# An antibody Fv against UPF0102 protein CW354_07245

The binder covers a surface of UPF0102 protein CW354_07245, from Parvularculaceae, made up of a helical stretch, the strand that follows it and a loop near the C-terminus. Hydrophobic side chains lie here among charged ones and exposed backbone groups.

Target sequence: MTPGAETDRRRRAERGGRRAEFLASLTLMLKGFAILERRFKTPAGEIDLIAKRGPLLVFAKVKARGTADQAVEAVTASARRRIERAAGLFLARRAHLAECVMRYDILAVSGLRVRHKPDAWREGE

Starting design: VH: QVQLVQSGAEVKKPGASVKVSCKASGYTSFIYIMHWVRQAPGQGLEYMGWINPNIGLTNYAQKFQGRVTMTRDTSISTVYMEVRRLRSDDTAVYYCATGGEGRRVWGQGTLVTVSS VL: DIVMTQSPSSLSASVGDRVTITCRASQNIDKYLHWYQHEPGKAPKLLIYAASNLGGGVTSRFSGSGSGTDFTLTISTLQPEDFATYYCLQHHSNPRTFGGGTKVDIK

Here is the predicted structure of the unmutated complex.
């Protein structure tokens, strides 16, 4: 395998991920959410999208899966813990946002189709 | 109308643990974070941290990190706050409170006395 | 942690007086400050949220002002039920922190 082939595969995966994130964010915006952050990165973890609609604050994971159930199964316990830690760090200097109703969501993206699983998991459940 | 009812007063020895419950009643009691605040005799109010009972996310003040655990049981609309390795200076009235910005409902307070 | 410094720590006043209490933050907290009233043996009561907005059911004798680092609570005409201790609380950054309190006593 040549180095150029590995680079091209990585670029294609990166473009696919950006397209899925874009479609997920568009879906949330059409549902009335304002997007606060995209690819929010911390030393403890990363959140694909952070969005707000009135008193509701959503921490969303985007997965390339055909159904919401498949996407939920693909989000591991480890991935959930990393998202939870990143949410804590997001709120560290935004303490007023902690007054919002909070939710973890998953968006499953397949082609142009986006399936939204609201309230996909809760900490310790 | 949201109401918060806390568990009763407790007397503990140093080194023990205490777990205070805060039970919510009312239609909207579990959509906002639950705050925990305490007041030692003759002292001001001290913020301890919060738990979001819906998703379980917590935040603890650094002073309490490692000694305090907040949990919830959504089936009975109850939040718990546990303080471990109690010291005499943990003697205080402990309050839970909830509500969105601009609204605050408080529990009645729970006196925890730590004495040898 | 953000340090909240209240002044004065105590004051004596008569019914009918105008009372002013100040709170200073150790860093810019924008408008993210609450004021609480507290009587021993009772739960605290939210008076002012986000620096200047009245809490639910709070009489308009109370008002709040300020932003950034300097904040003021004003009681326009002190009433018998207003003799209590008042606290500011910042909710700009975690952990949330109270000021040291201002006790308002009968003169």
């Amino acid at each position: 395998m040549t180095p150029g082939a590995e680079t091209d595969r990585r670029r294609r995966a990166e473009r696919g991920g950006r397209r899925a994130e874009f479609l997920a964010s568009l879906t949330l915006m059409l549902k009335g959410f304002a997007i606060l952050e995209r690819r929010f990165k911390t030393p403890a973890g990363e959140i694909d999208l952070i969005a707000k609609r009135g008193p509701l604050l959503v921490f969303a994971k985007v997965k390339a899966r055909g159904t919401a159930d498949q996407a939920v199964e693909a989000v591991t316990a480890s991935a959930r813990r990393r998202i939870e830690r990143a949410a804590g760090l997001f709120l560290a200097r935004r303490a007023h946002l902690a007054e919002c109703v909070m939710r973890y969501d998953i968006l499953a993206v397949s082609g142009l189709r986006v399936r939204h699983k609201p309230d996909a998991w809760r900490e310790g459940e | 109308q949201v109401q918060l009812v806390q568990s009763g007063a407790e007397v503990k020895k140093p080194g023990a643990s205490v777990k205070v419950s805060c039970k919510a009643s009312g239609y909207t009691s579990f959509i906002y974070i639950m705050h925990w605040v305490r007041q030692a005799p003759g002292q001001g109010l001290e913020y301890m941290g919060w738990i979001n009972p819906n998703i379980g996310l917590t935040n603890y003040a650094q002073k309490f990190q490692g000694r305090v655990t907040m949990t919830r049981d959504t089936s009975i609309s109850t939040v718990y706050m546990e303080v471990r390795r109690l010291r005499s200076d943990d003697t205080a009235v402990y309050y839970c409170a909830t509500g969105g910005e601009g609204r605050r409902v408080w529990g009645q307070g729970t006196l925890v006395t730590v004495s040898s | 942690d953000i340090v909240m410094t209240q002044s004065p720590s105590s004051l004596s006043a008569s019914v009918g007086d105008r009372v002013t209490i100040t709170c200073r933050a150790s860093q810019n907290i924008d408008k993210y400050l609450h004021w609480y009233q507290h009587e021993p043996g009772k739960a605290p009561k939210l008076l002012i949220y986000a620096a200047s907005n009245l809490g639910g059911g709070v009489t308009s004798r109370f008002s709040g002002s300020g932003s950034g680092t300097d904040f003021t609570l004003t009681i326009s005409t002190l009433q018998p039920e207003d003799f209590a201790t008042y606290y500011c609380l910042q909710h700009h950054s975690n952990p949330r922190t109270f000021g040291g309190g201002t006790k308002v006593d009968i003169k």

Binder residues carry H: or L: for the heavy or light chain, and target residues have no prefix. Numbering is sequential along each chain. All structures and outcomes here are computed predictions, untested by experiment.

At the start, CDR-L3 follows the helical backbone from Leu91 to His96, CDR-H1 rests on Ala98 and Val101, and CDR-H2 reaches across Met102 to Arg122 and Glu123. Both H:Arg104 and L:Arg96 form salt bridges with Glu99.

## Step 1: L:H91K and L:R96K

With these CDR-L3 replacements, predicted affinity is far lower. Beforehand, L:His91 lies against His96 and shares a backbone hydrogen bond with it, while L:Arg96 bonds to the Ala95 backbone and pairs with Glu99. The variant cannot be placed reliably. Lysine keeps arginine's charge but may not bridge both partners, although neither replacement is tested alone.

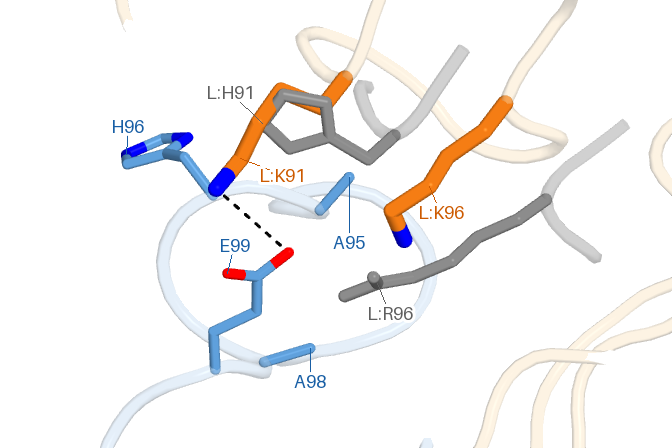
L:H91K and L:R96K near Ala95, His96 and Glu99, with old side chains gray, new ones orange and target residues blue. The close-ups each come from a single predicted structure, whose polar contacts are dashed; the discussion ignores those that don't recur across predictions.

## Step 2: H:G100F

H:G100F, in CDR-H3, is predicted to weaken binding. Glycine only grazes Glu99, whereas phenylalanine presses against Pro55, Glu99 and Cys100. Elsewhere, H:Trp50 leaves Met102, and H:Leu57 and H:Arg72 lose their hydrogen bonds to Glu123. The ring seems to gain local packing by shifting the heavy chain away from more useful contacts.

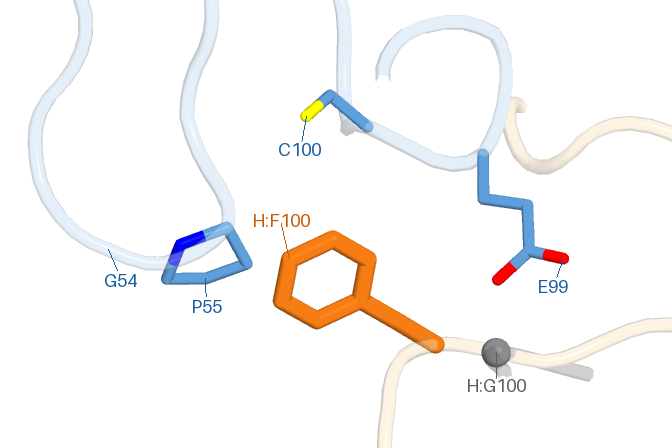
H:G100F beside Pro55, Glu99 and Cys100.

## Step 3: H:Y32F

The modelled interaction gets weaker with H:Y32F in CDR-H1. The replacement removes only a hydroxyl, and both rings rest on Val101, so the contacts do not explain the loss.

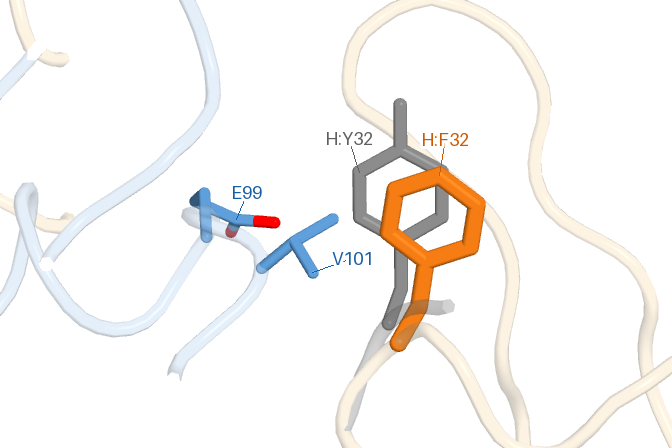
H:Y32F with Glu99 and Val101.

## Step 4: H:W50Y, H:L57P and L:Y32L

This combination is predicted to bind far worse. In the starting CDR-H2, H:Trp50 covers Leu91, Ala98 and Met102, and H:Leu57 touches Glu123 and bonds to it through its own backbone. In CDR-L1, L:Tyr32 lies against His96.

No dependable arrangement emerges for the variant. A smaller ring may cover the hydrophobic patch poorly, proline lacks a backbone NH, and leucine offers His96 no aromatic face. Any of these could contribute.

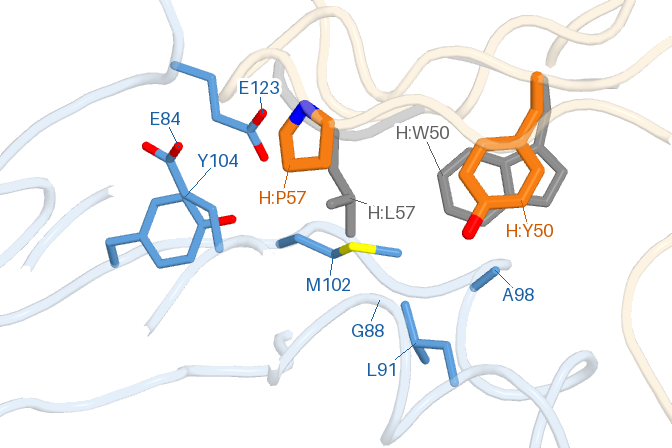
H:L57P and H:W50Y laid onto the earlier design's pose, near Leu91, Ala98, Met102 and Glu123.

## Step 5: H:W50L, H:I55W and L:H92T

By the model, this variant is much less likely to bind. Besides H:Trp50, it alters H:Ile55, which sits against Met102 and Tyr104 and pairs backbones with Glu123, and L:His92, which pairs backbones with Ala95. The new contacts are too uncertain to read. Removing bulk at one CDR-H2 position and adding it at another plausibly spoils the fit, but the effects cannot be separated.

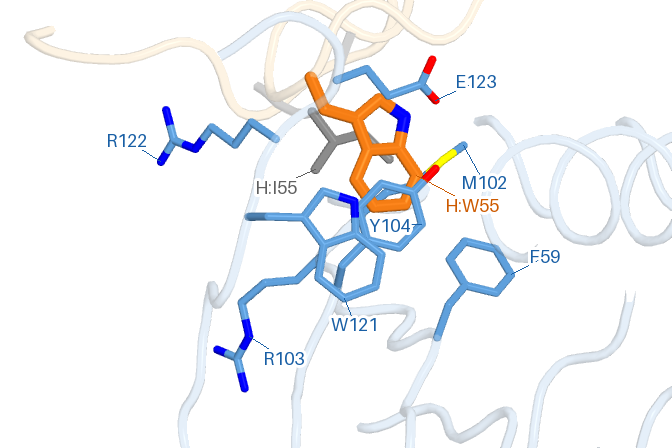
H:I55W overlaid on the earlier design's pose, among Met102, Tyr104, Trp121 and Glu123.

## Step 6: H:I31R, H:G56D and L:Y32F

Predicted affinity falls sharply with these replacements. Originally H:Ile31 in CDR-H1 leans on Val101, H:Gly56 in CDR-H2 skims Glu123, and L:Tyr32 meets His96. The variant has no trustworthy placement. Putting a charge beside hydrophobic Val101, bringing an acid near Glu123 and removing the tyrosine hydroxyl are all possible causes.

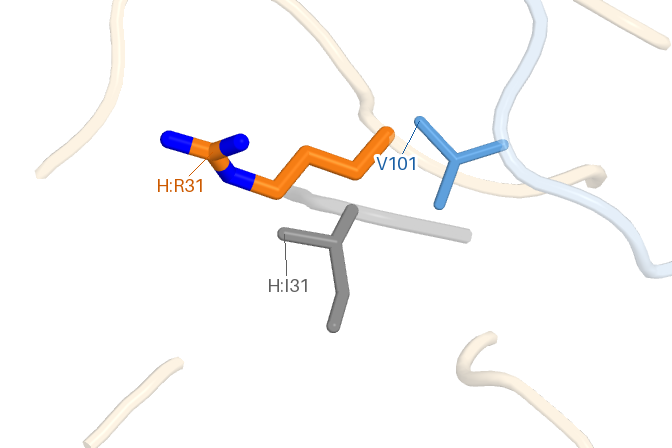
H:I31R next to Val101.

## Step 7: H:I33A and L:S93M

Together, these replacements are predicted to strengthen binding, and the variant becomes the best design so far. In CDR-L3, serine only brushes Ala92, Arg93 and Ala95, while methionine lies against Arg93. In CDR-H1, alanine gives up most of isoleucine's contact with Ala98. The backbone bond from H:Leu57 to Glu123 also disappears.

Methionine's flexible, nonpolar chain may suit the aliphatic part of Arg93, or the smaller alanine may ease the fit. The gain belongs to the pair.

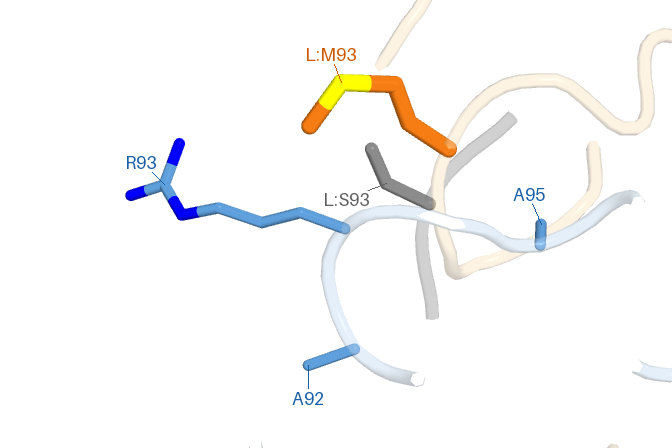
L:S93M with Ala92, Arg93 and Ala95.

## Step 8: H:G56D

Added alone to the best design so far, H:G56D makes the modelled interaction weaker. Where glycine hardly reaches Glu123, aspartate puts a negative charge against it. H:Trp50 loses contact with Met102, and the backbone bonds from H:Asn54 to Arg122 and from H:Ile55 to Glu123 go too. Repulsion between the acids probably displaces CDR-H2, so glycine stays.

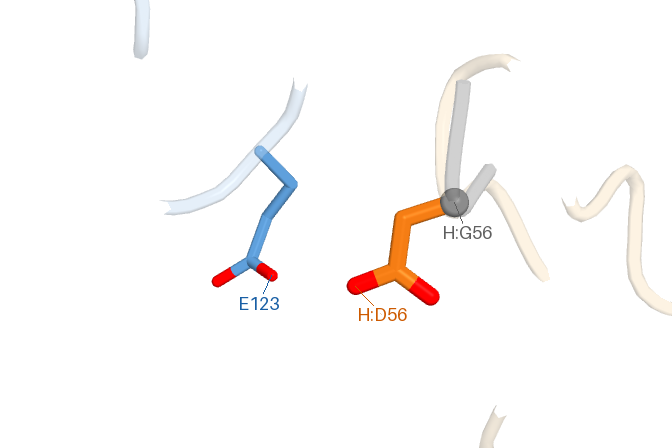
H:G56D beside Glu123.

## Step 9: H:N52S

Predicted affinity is higher with H:N52S, which is carried forward. This CDR-H2 asparagine sits against Met102, whereas serine scarcely reaches it, and a hydrogen bond appears between L:His34 and Glu99. The smaller side chain may let the Fv settle more comfortably, even with less contact of its own.

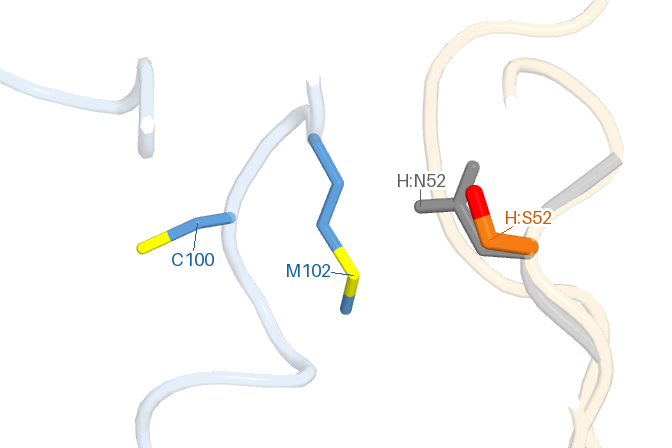
H:N52S near Cys100 and Met102.

## Step 10: H:I55R

H:I55R is predicted to weaken binding greatly. Isoleucine now nestles against Met102, Arg103 and Tyr104 while holding its backbone bond with Glu123. With arginine, the model finds no convincing complex. This single replacement suggests that the site needs a compact hydrophobic side chain and cannot house a long, charged one, despite the acidic loop nearby.

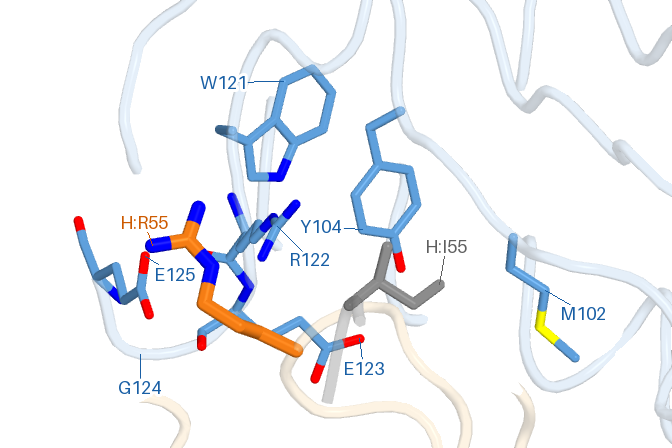
H:I55R laid onto the earlier design's pose, with Met102, Tyr104, Glu123 and Glu125.

## Step 11: H:N54Y

The design is predicted to bind worse with H:N54Y in CDR-H2. Asparagine bonds to the Met102 backbone and holds Arg122 through both its side chain and its backbone. Tyrosine touches and hydrogen-bonds to Asp119 and Arg122, but both bonds involving backbone are lost. The short amide apparently ties the strand and loop to the binder better than the longer ring does.

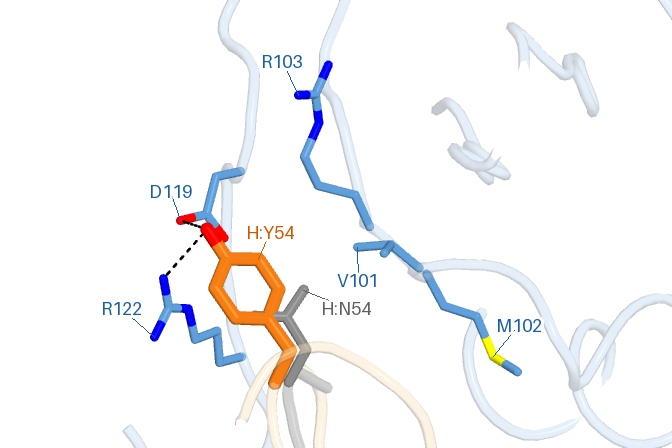
H:N54Y among Met102, Asp119 and Arg122.

## Step 12: L:H91N, L:H92N and L:M93I

These CDR-L3 replacements leave predicted affinity about the same and are not kept. The asparagines preserve the histidines' backbone bonds to His96 and Ala95, and L:Asn91 still rests on His96. L:Met93 by now only skims Ala92, Arg93 and Ala95, and isoleucine just grazes Ala95. The bond from L:His34 to Glu99 is lost. A grip made largely through backbone may explain the tolerance.

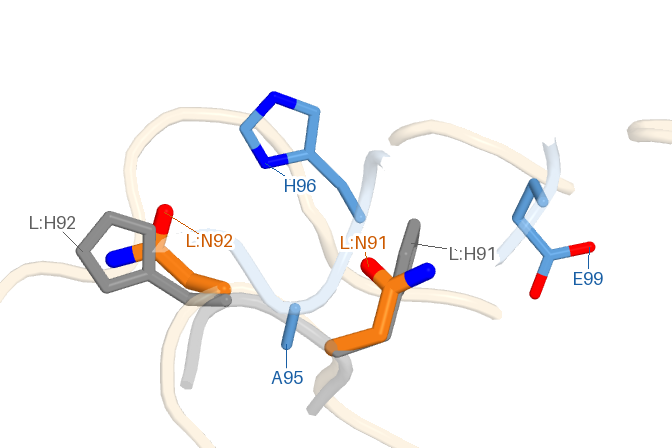
L:H91N and L:H92N with Ala95, His96 and Glu99.

## Step 13: L:H91N, L:H92N and L:N94F

The modelled interaction gets stronger, and all three replacements join the best design so far. The new asparagines again keep the backbone bonds, with L:Asn91 touching Ala95 as well as His96. L:Phe94 gives up asparagine's bond to the Leu91 backbone and its contact with Ala95, but retains the packing and backbone bond at Ala92.

Farther away, H:Leu57 gains contact with Glu84 and H:Asn59 bonds to the Gly88 backbone, while L:His34 lets go of Glu99. Comparison with step 12 points to phenylalanine, perhaps through a shift along the helix. That step also alters L:Met93, however, so the effect is not isolated.

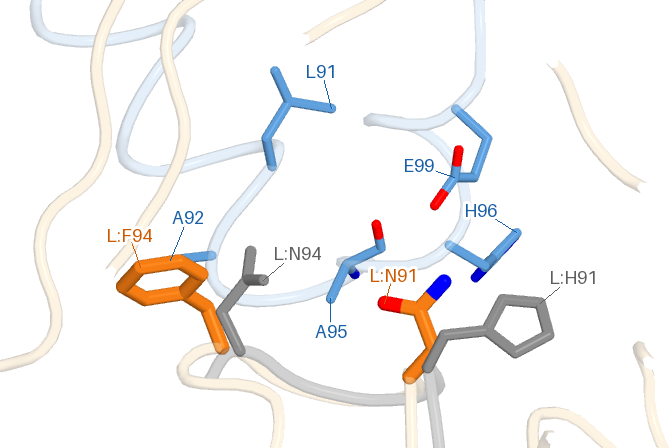
L:N94F and L:H91N along Leu91, Ala92, Ala95 and His96.

## Step 14: H:Y32L

Predicted binding is essentially unchanged by H:Y32L, and tyrosine stays. Its ring rests on Val101, whereas leucine makes only glancing contact with Glu99, Cys100 and Val101. An aromatic ring therefore seems dispensable here, though the contacts do not show why leucine is tolerated when phenylalanine, in an earlier design, is not.

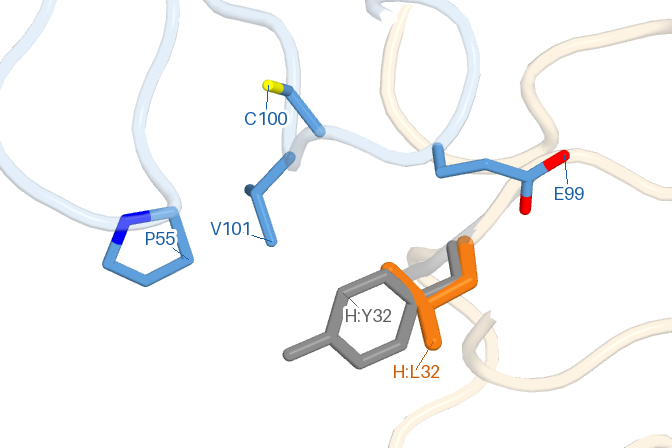
H:Y32L near Glu99, Cys100 and Val101.

## Step 15: H:N54T and H:L57E

This CDR-H2 pair makes the design far less likely to bind, by the model. Beforehand, H:Asn54 bonds to Met102 and Arg122, and H:Leu57 lies along Glu84, Ala87 and Gly88. The variant's position is unresolved. Threonine may fail to reproduce the amide's bonds, and glutamate may be repelled by Glu84, but their shares of the loss are unknown.

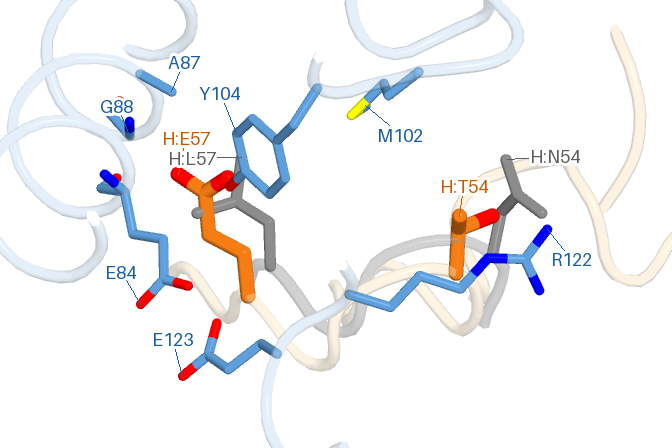
H:L57E and H:N54T overlaid on the earlier design's pose, near Glu84, Ala87, Met102 and Arg122.

## The resulting design

The best design overall comes from step 13 and carries H:I33A, H:N52S, L:H91N, L:H92N, L:S93M and L:N94F. It is predicted to bind far better than the start, and its interface is modelled with confidence.

Final design: VH: QVQLVQSGAEVKKPGASVKVSCKASGYTSFIYAMHWVRQAPGQGLEYMGWISPNIGLTNYAQKFQGRVTMTRDTSISTVYMEVRRLRSDDTAVYYCATGGEGRRVWGQGTLVTVSS VL: DIVMTQSPSSLSASVGDRVTITCRASQNIDKYLHWYQHEPGKAPKLLIYAASNLGGGVTSRFSGSGSGTDFTLTISTLQPEDFATYYCLQNNMFPRTFGGGTKVDIK

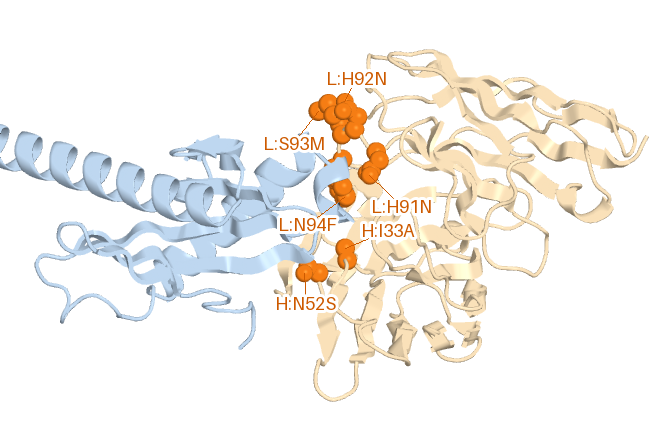
The whole final complex, with the target pale blue, the binder pale orange and side chains that differ from the start as orange spheres.

## What this target wants from a binder

The predictions favor a closely fitted CDR-H2: a broad aromatic H:Trp50 over Leu91, Ala98 and Met102, a compact hydrophobic H:Ile55 on the strand, and a nonpolar H:Leu57 on the helix. They also favor the short amide of H:Asn54 between Met102 and Arg122, with small residues at H:Ser52 and H:Gly56. Support for H:Trp50 and H:Leu57 comes only from their contacts and from combined replacements.

In CDR-L3, the favored design bonds backbone to backbone with Ala92, Ala95 and His96, leaving some freedom in side chains. Around it, L:Tyr32 meets His96, H:Ile31 and H:Tyr32 cover Val101, and the positive charges of H:Arg104 and L:Arg96 pair with Glu99.

The predictions argue against an acid beside Glu123, a long charged side chain in place of H:Ile55, and bulky rings at H:Asn54 or H:Gly100, which add local packing at the cost of existing hydrogen bonds.